# Designing a minibinder for an ArsR/SmtB transcription factor

The target is a metalloregulator ArsR/SmtB family transcription factor from Methanonatronarchaeia.

Target sequence: MQELFKALGSEHRITLLEALLKEDDYICICELEDLIDRDRSVVYRHFKKLEEANLIKTRRKGKRLECKVKHPDKTKKLLETAKKLE

Starting binder: DNNRNFSLMSIKQLRKFIRAVLKVIGEPEIEFSDKEIKELVKLAKKYGVKTKAQFALFIWLYVEANQ

Predicted starting complex, target first:
């Protein structure tokens, strides 16, 4: 329970989530590393936190980890709703 | 701070925001009391939620965890 809520405590992870919403399909996390941090272990940890919160799903493709938003329509609507109510 | 910090919203603004989020996630019948809204804000701050976007997602996860 506590760990799920921790996934939301980083603006970096929200940035990653928004970037993933621009994609229609699985994308390698390697393509998003420059958005947050050049340290691959730090970037991997961000994606792991998002997966643990059920905000993304992941799959392995060879040596690469790919991900996509688990509930893209709902996630997109929530972020849009937050912007409108400013 | 400005529009980015969810915790600067009044209780009336928070209720409106939460109601909007609940409609999106398919739980429009859920209603939080003023006390429950204050506890929700306190919990969100504990986990580092700062922006309205983070708070919207927090509400979603909170509701899912308590079903």
């Amino acid at each position: 329970m506590q760990e799920l809520f921790k996934a939301l405590g980083s603006e970096h992870r929200i940035t990653l989530l928004e970037a993933l919403l621009k994609e229609d399909d699985y994308i390698c996390i390697c393509e998003l590393e420059d958005l947050i941090d050049r340290d691959r272990s730090v970037v991997y940890r961000h994606f792991k936190k998002l997966e643990e919160a059920n905000l993304i799903k992941t799959r392995r493709k060879g040596k690469r980890l790919e991900c996509k938003v688990k509930h893209p329509d709902k996630t997109k609507k929530l972020l849009e709703t937050a912007k409108k109510l400013e | 701070d400005n529009n980015r910090n969810f915790s600067l919203m009044s209780i009336k603004q928070l209720r409106k925001f939460i109601r909007a989020v609940l409609k999106v996630i398919g739980e429009p019948e859920i209603e939080f009391s003023d006390k429950e809204i204050k506890e929700l804000v306190k919990l969100a701050k504990k986990y580092g939620v700062k922006t309205k976007a983070q708070f919207a997602l927090f509400i979603w996860l909170y509701v899912e965890a308590n079903q």

Every structure and binding effect described here is computed by a predictive model, not measured.

## 1. L57I + W60Q

Binder Leu57 rests against target Leu8 and Leu79, while binder Trp60 spans target Leu55, His71, Lys74, Thr75 and Leu78. What happens with isoleucine and glutamine in their places?

Prediction: The pair is strongly disfavored by the calculation. No reliable binding pose emerges. Losing the broad tryptophan ring is a plausible cause, though isoleucine's different branching may contribute.

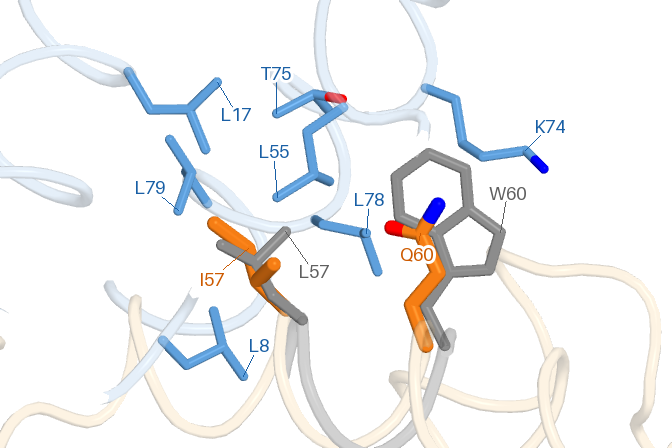
L57I + W60Q near target Leu8, Leu55, Leu78 and Leu79, with old side chains gray, new ones orange and target residues blue. Each close-up shows one of several predicted models, with close polar atoms joined by dashes; the text counts only contacts that most of the models share.

## 2. A20I + K52I

Binder Ala20 grazes target Thr81 and Leu85, and binder Lys52 hydrogen-bonds to that leucine's backbone. How does isoleucine fare at both positions?

Prediction: The mutations are predicted to be harmless, but are not kept. Ile20 meets target Thr81, Ile52 meets target Ala82 and Glu86, and binder Leu57 gains target Leu78. The added packing may offset the lost hydrogen bond.

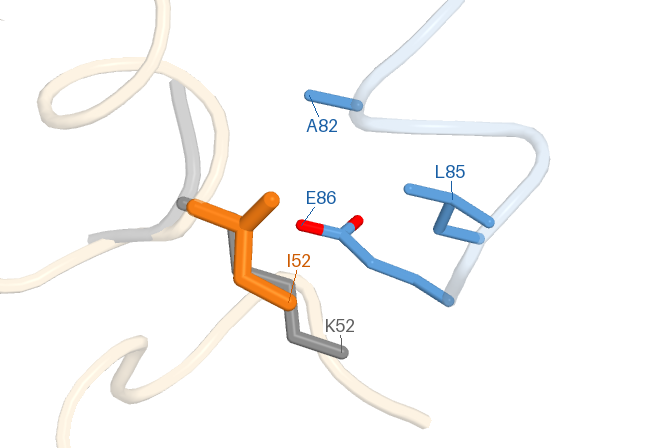
K52I beside target Ala82, Leu85 and Glu86.

## 3. N3H

Asn3, in the binder's opening loop, brushes target Glu86. What does histidine do here?

Prediction: Predicted affinity is about the same, and the starting design remains the current lead. His3 finds no lasting contact, suggesting the original touch matters little.

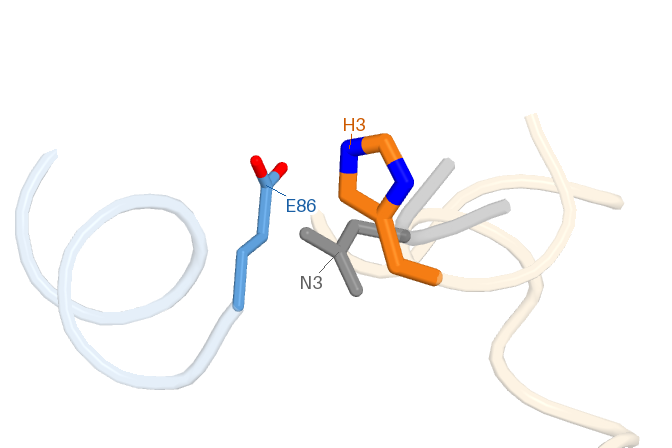
N3H near target Glu86.

## 4. I25R + L61R

Binder Ile25 lies against target Lys74 and Leu78, and binder Leu61 against target Phe5 and Leu8. What if both become arginine?

Prediction: The predicted effect is strongly negative. The binder cannot be placed with confidence, perhaps because one or both bulky, charged groups are costly to bury.

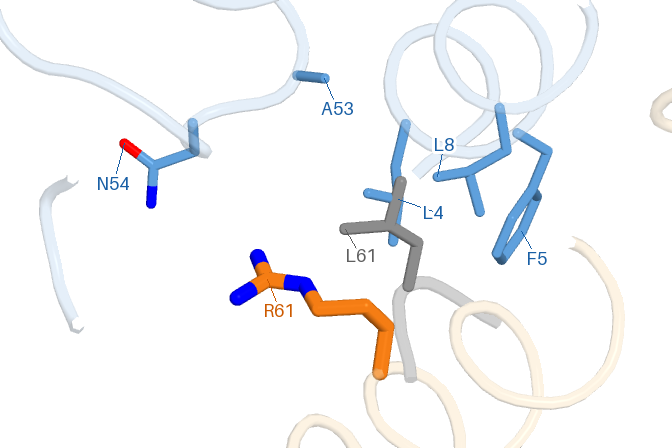
L61R among target Leu4, Phe5 and Leu8.

## 5. I25L

What about leucine alone in place of Ile25, where the binder's first helix meets target Lys74 and Leu78?

Prediction: The calculation shows no real preference, so Ile25 stays. Leucine keeps both contacts, as is reasonable for an equally sized hydrophobic residue.

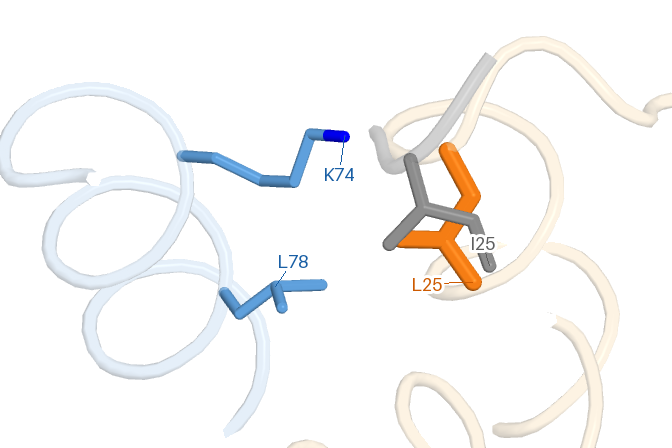
I25L beside target Lys74 and Leu78.

## 6. K52L + L61E

Binder Lys52 bonds to the backbone of target Leu85, while binder Leu61 covers target Phe5 and Leu8. How do leucine and glutamate compare?

Prediction: Predicted affinity is far lower. No dependable pose is found. A carboxylate in hydrophobic surroundings is the likelier culprit, since position 52 tolerates isoleucine in candidate 2.

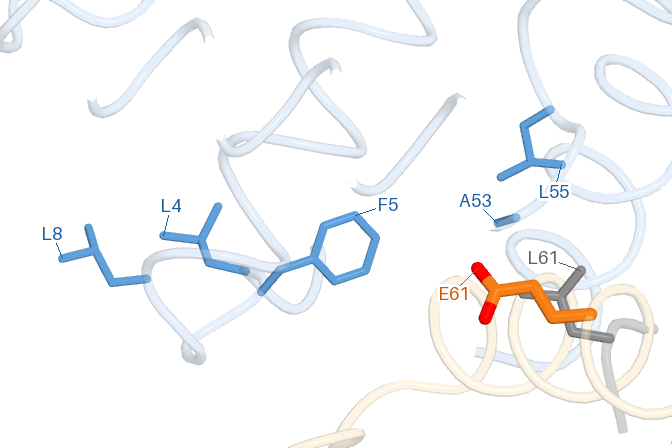
L61E near target Phe5, Leu8 and Leu55.

## 7. A53K

Ala53, on the binder's third helix, only just reaches target Leu79 and Ala82. What follows from a long, positively charged lysine?

Prediction: The mutation is predicted to be helpful, and this candidate becomes the current lead. Lys53 forms a salt bridge with target Glu18 and lies against target Leu79, while binder Val49 picks up target Leu8. Lysine probably suits this spot by offering both a hydrocarbon stem and a charged tip.

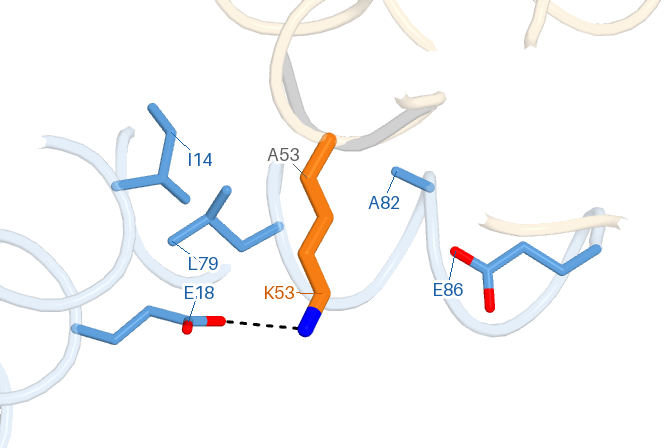
A53K among target Glu18, Leu79 and Ala82.

## 8. K53M + L61W

Binder Lys53 now engages target Glu18 and Leu79, and binder Leu61 still touches target Phe5 and Leu8. What if they become methionine and tryptophan?

Prediction: The calculation heavily disfavors this candidate. It yields no convincing pose. Methionine cannot make the salt bridge and tryptophan may crowd its neighbors, but the two effects cannot be separated.

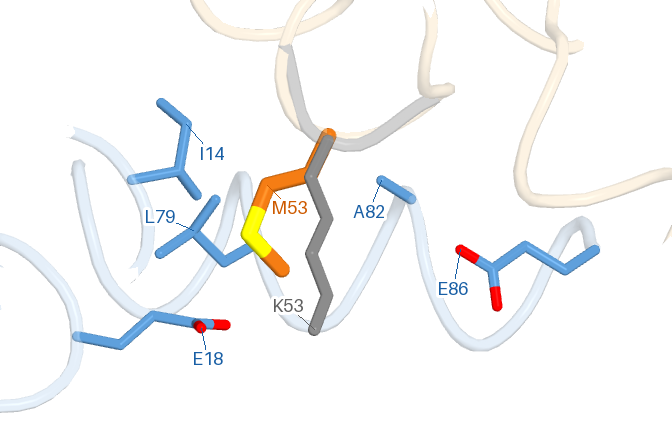
K53M, overlaid on the earlier design's pose, near target Glu18, Leu79 and Ala82.

## 9. K38R

Lys38, on the binder's second helix, has no consistent contact with the target. Does arginine change anything?

Prediction: The predicted effect is neutral, and the mutation is dropped. Arg38 keeps the charge and likewise stays out of the interface.

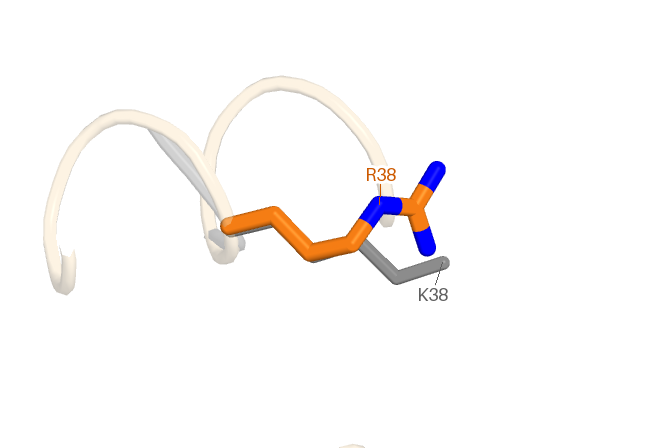
K38R, with no target residue near enough to draw.

## 10. V49I + L61K

Binder loop residue Val49 touches target Leu8, and binder Leu61 touches target Phe5 and Leu8. How do isoleucine and lysine perform?

Prediction: Predicted affinity is higher, and both mutations join the current lead. Ile49 keeps target Leu8, while Lys61 lies along target Leu8 and Leu55 and hydrogen-bonds to the backbone of target Ala53. Binder Phe58 loses target Leu8, and binder Trp60 loses target Thr75.

A slender lysine may thread past the leucines to a backbone oxygen in a way that arginine, glutamate and tryptophan cannot. Still, V49I could share the credit.

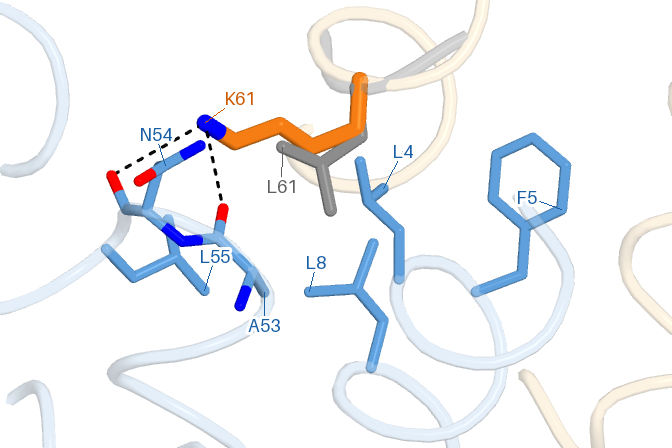
L61K near target Leu8, Ala53 and Leu55.

## 11. Q54L + W60E

Binder Gln54 hydrogen-bonds to the backbone of target Leu8 and touches target Ile14. Binder Trp60 covers target Leu55, His71, Lys74 and Leu78. What do leucine and glutamate bring?

Prediction: Together they are predicted to be very harmful. Leu54 keeps the packing but loses the hydrogen bond, and Glu60 gives up target Leu55 and His71. Binder Val21 and Ile25 lose target Leu78 and Lys74, respectively. New salt bridges from binder Glu60 and Glu64 to target Lys74 apparently cannot compensate.

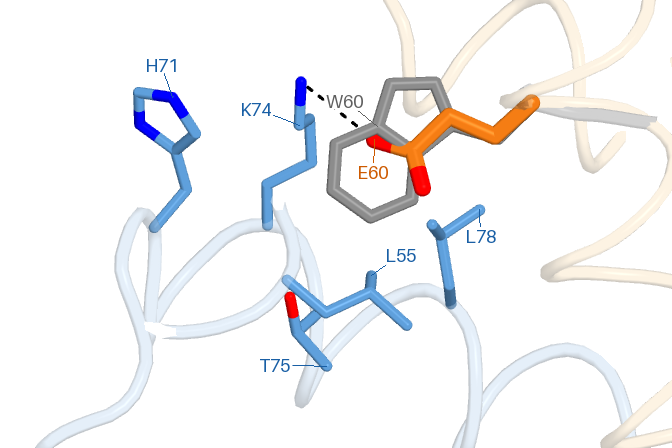
W60E among target Leu55, His71, Lys74 and Leu78.

## 12. L57M

Binder Leu57 sits against target Leu8 and Leu79. How does the longer methionine fit?

Prediction: The predicted effect is negative, so leucine stays. Met57 keeps both partners and also reaches target Leu55, Thr75 and Leu78, while binder Lys52 loses a contact with target Glu86. The wider reach does not explain the result; crowding or the cost of ordering a flexible chain might.

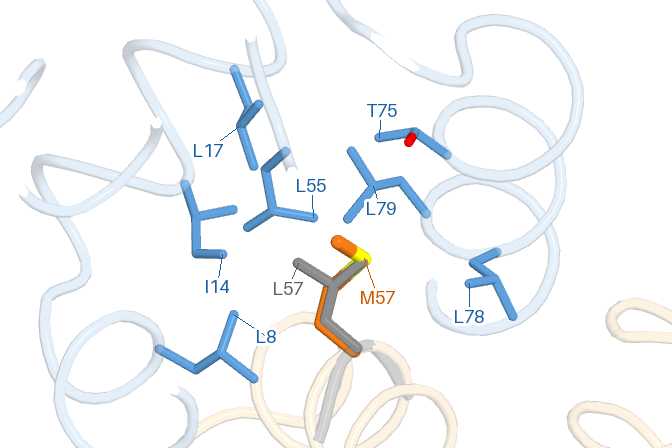
L57M among target Leu8, Leu55, Thr75, Leu78 and Leu79.

## 13. V24M + I25V

Binder Val24 meets target Lys77 and Leu78, and binder Ile25 meets target Lys74 and Leu78. What if the first grows and the second shrinks?

Prediction: The pair is disfavored by the calculation. Val25 keeps its partners, but Met24 retains only target Lys77. Binder Lys52 and Lys53 also lose target Glu86 and Ala82, respectively, suggesting a shift in how the binder sits.

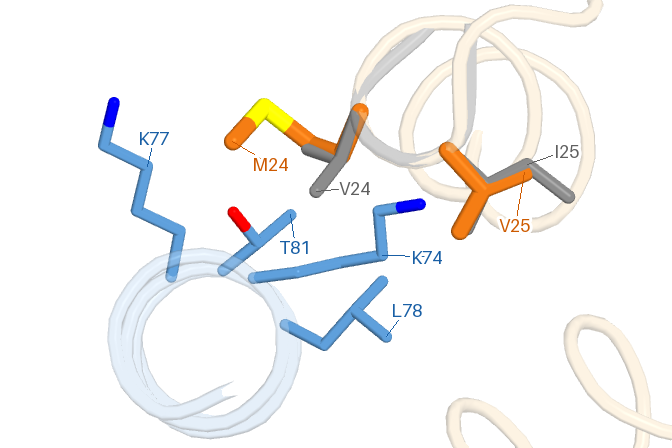
V24M + I25V beside target Lys74, Lys77 and Leu78.

## 14. W60Y + K61L

Binder Trp60 contacts target Leu55, His71, Lys74 and Leu78, while binder Lys61 reaches target Leu8, Leu55 and the Ala53 backbone. What comes of a tyrosine alongside the original leucine?

Prediction: Predicted affinity is much lower. Tyr60 misses target His71, Leu61 returns to target Phe5 and Leu8 without the hydrogen bond, and binder Lys53 loses target Ala82. Both the smaller ring and the missing bond may contribute.

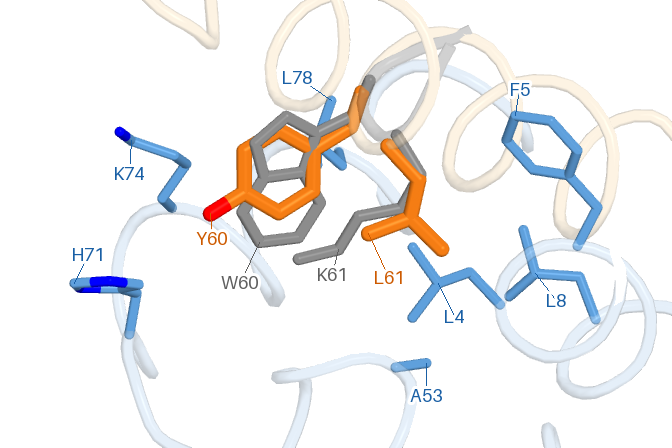
W60Y + K61L near target Phe5, Leu8, Ala53 and His71.

## 15. T51Y + Q54R

Binder Thr51 leans on target Glu11, and binder Gln54 engages target Ile14 and the Leu8 backbone. How does the site respond to tyrosine and arginine?

Prediction: The predicted effect is sharply negative. No trustworthy pose results, possibly because the larger side chains obstruct a close approach to the target's backbone.

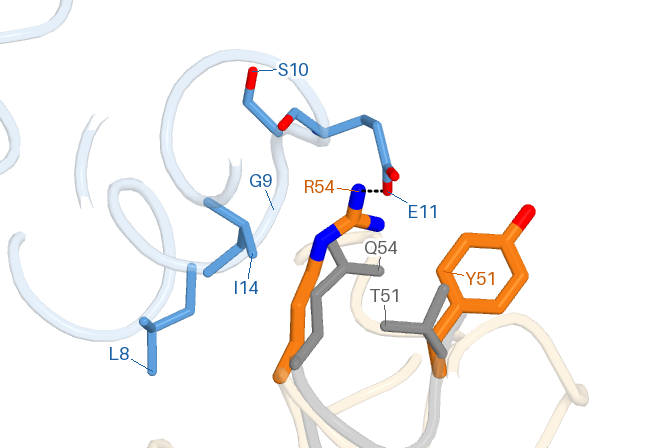
T51Y + Q54R near target Leu8, Glu11 and Ile14.

## 16. N3H + K16R

In the current lead, Asn3 rests on target Glu86, and Lys16 has no stable target partner. What do histidine and arginine do together?

Prediction: The calculation favors the pair, and both are kept. Neither new residue holds a steady target contact, so the contacts do not explain the gain. N3H alone is neutral in candidate 3, but that different background prevents crediting K16R outright.

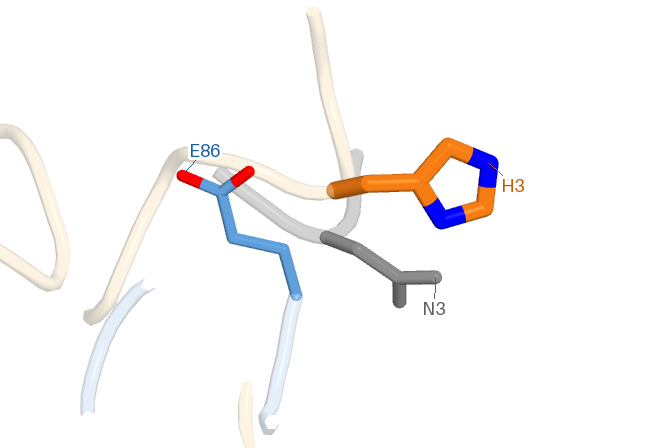
N3H beside target Glu86.

## The resulting design

Candidate 16 is the best overall, carrying N3H + K16R + V49I + A53K + L61K. Its interface is confidently modelled, and its predicted affinity is far higher than the starting binder's.

Final sequence: DNHRNFSLMSIKQLRRFIRAVLKVIGEPEIEFSDKEIKELVKLAKKYGIKTKKQFALFIWKYVEANQ

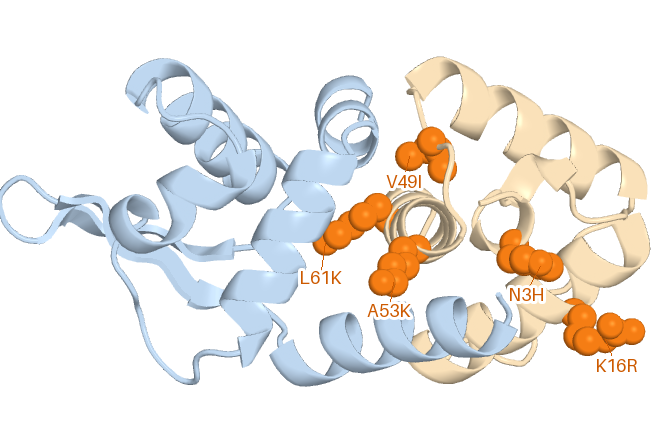
The final complex, with the target pale blue, the binder pale orange and the mutated side chains as orange spheres.

## What this target wants from a binder

The predictions favor a hydrophobic core on the binder's third helix: Leu57 against target Leu8, Leu78 and Leu79, and the broad Trp60 ring across target Leu55, His71, Lys74 and Leu78. Aliphatic binder residues Val21, Val24 and Ile25 surround target Leu78, with leucine also tolerated at 25. Binder aromatics Tyr47, Phe58 and Tyr62 cover target Phe5, though these positions go untested.

Around that core, the favored designs place polar groups precisely. Binder Lys53 pairs with target Glu18, the only mutation predicted to help by itself. Binder Gln54 and Lys61 hydrogen-bond to the target backbone at Leu8 and Ala53.

The predictions argue against methionine at binder position 57 and against V24M + I25V. They also disfavor candidates that replace Trp60 or Gln54, or put arginine, glutamate or tryptophan at 61, although that evidence comes entirely from paired mutations.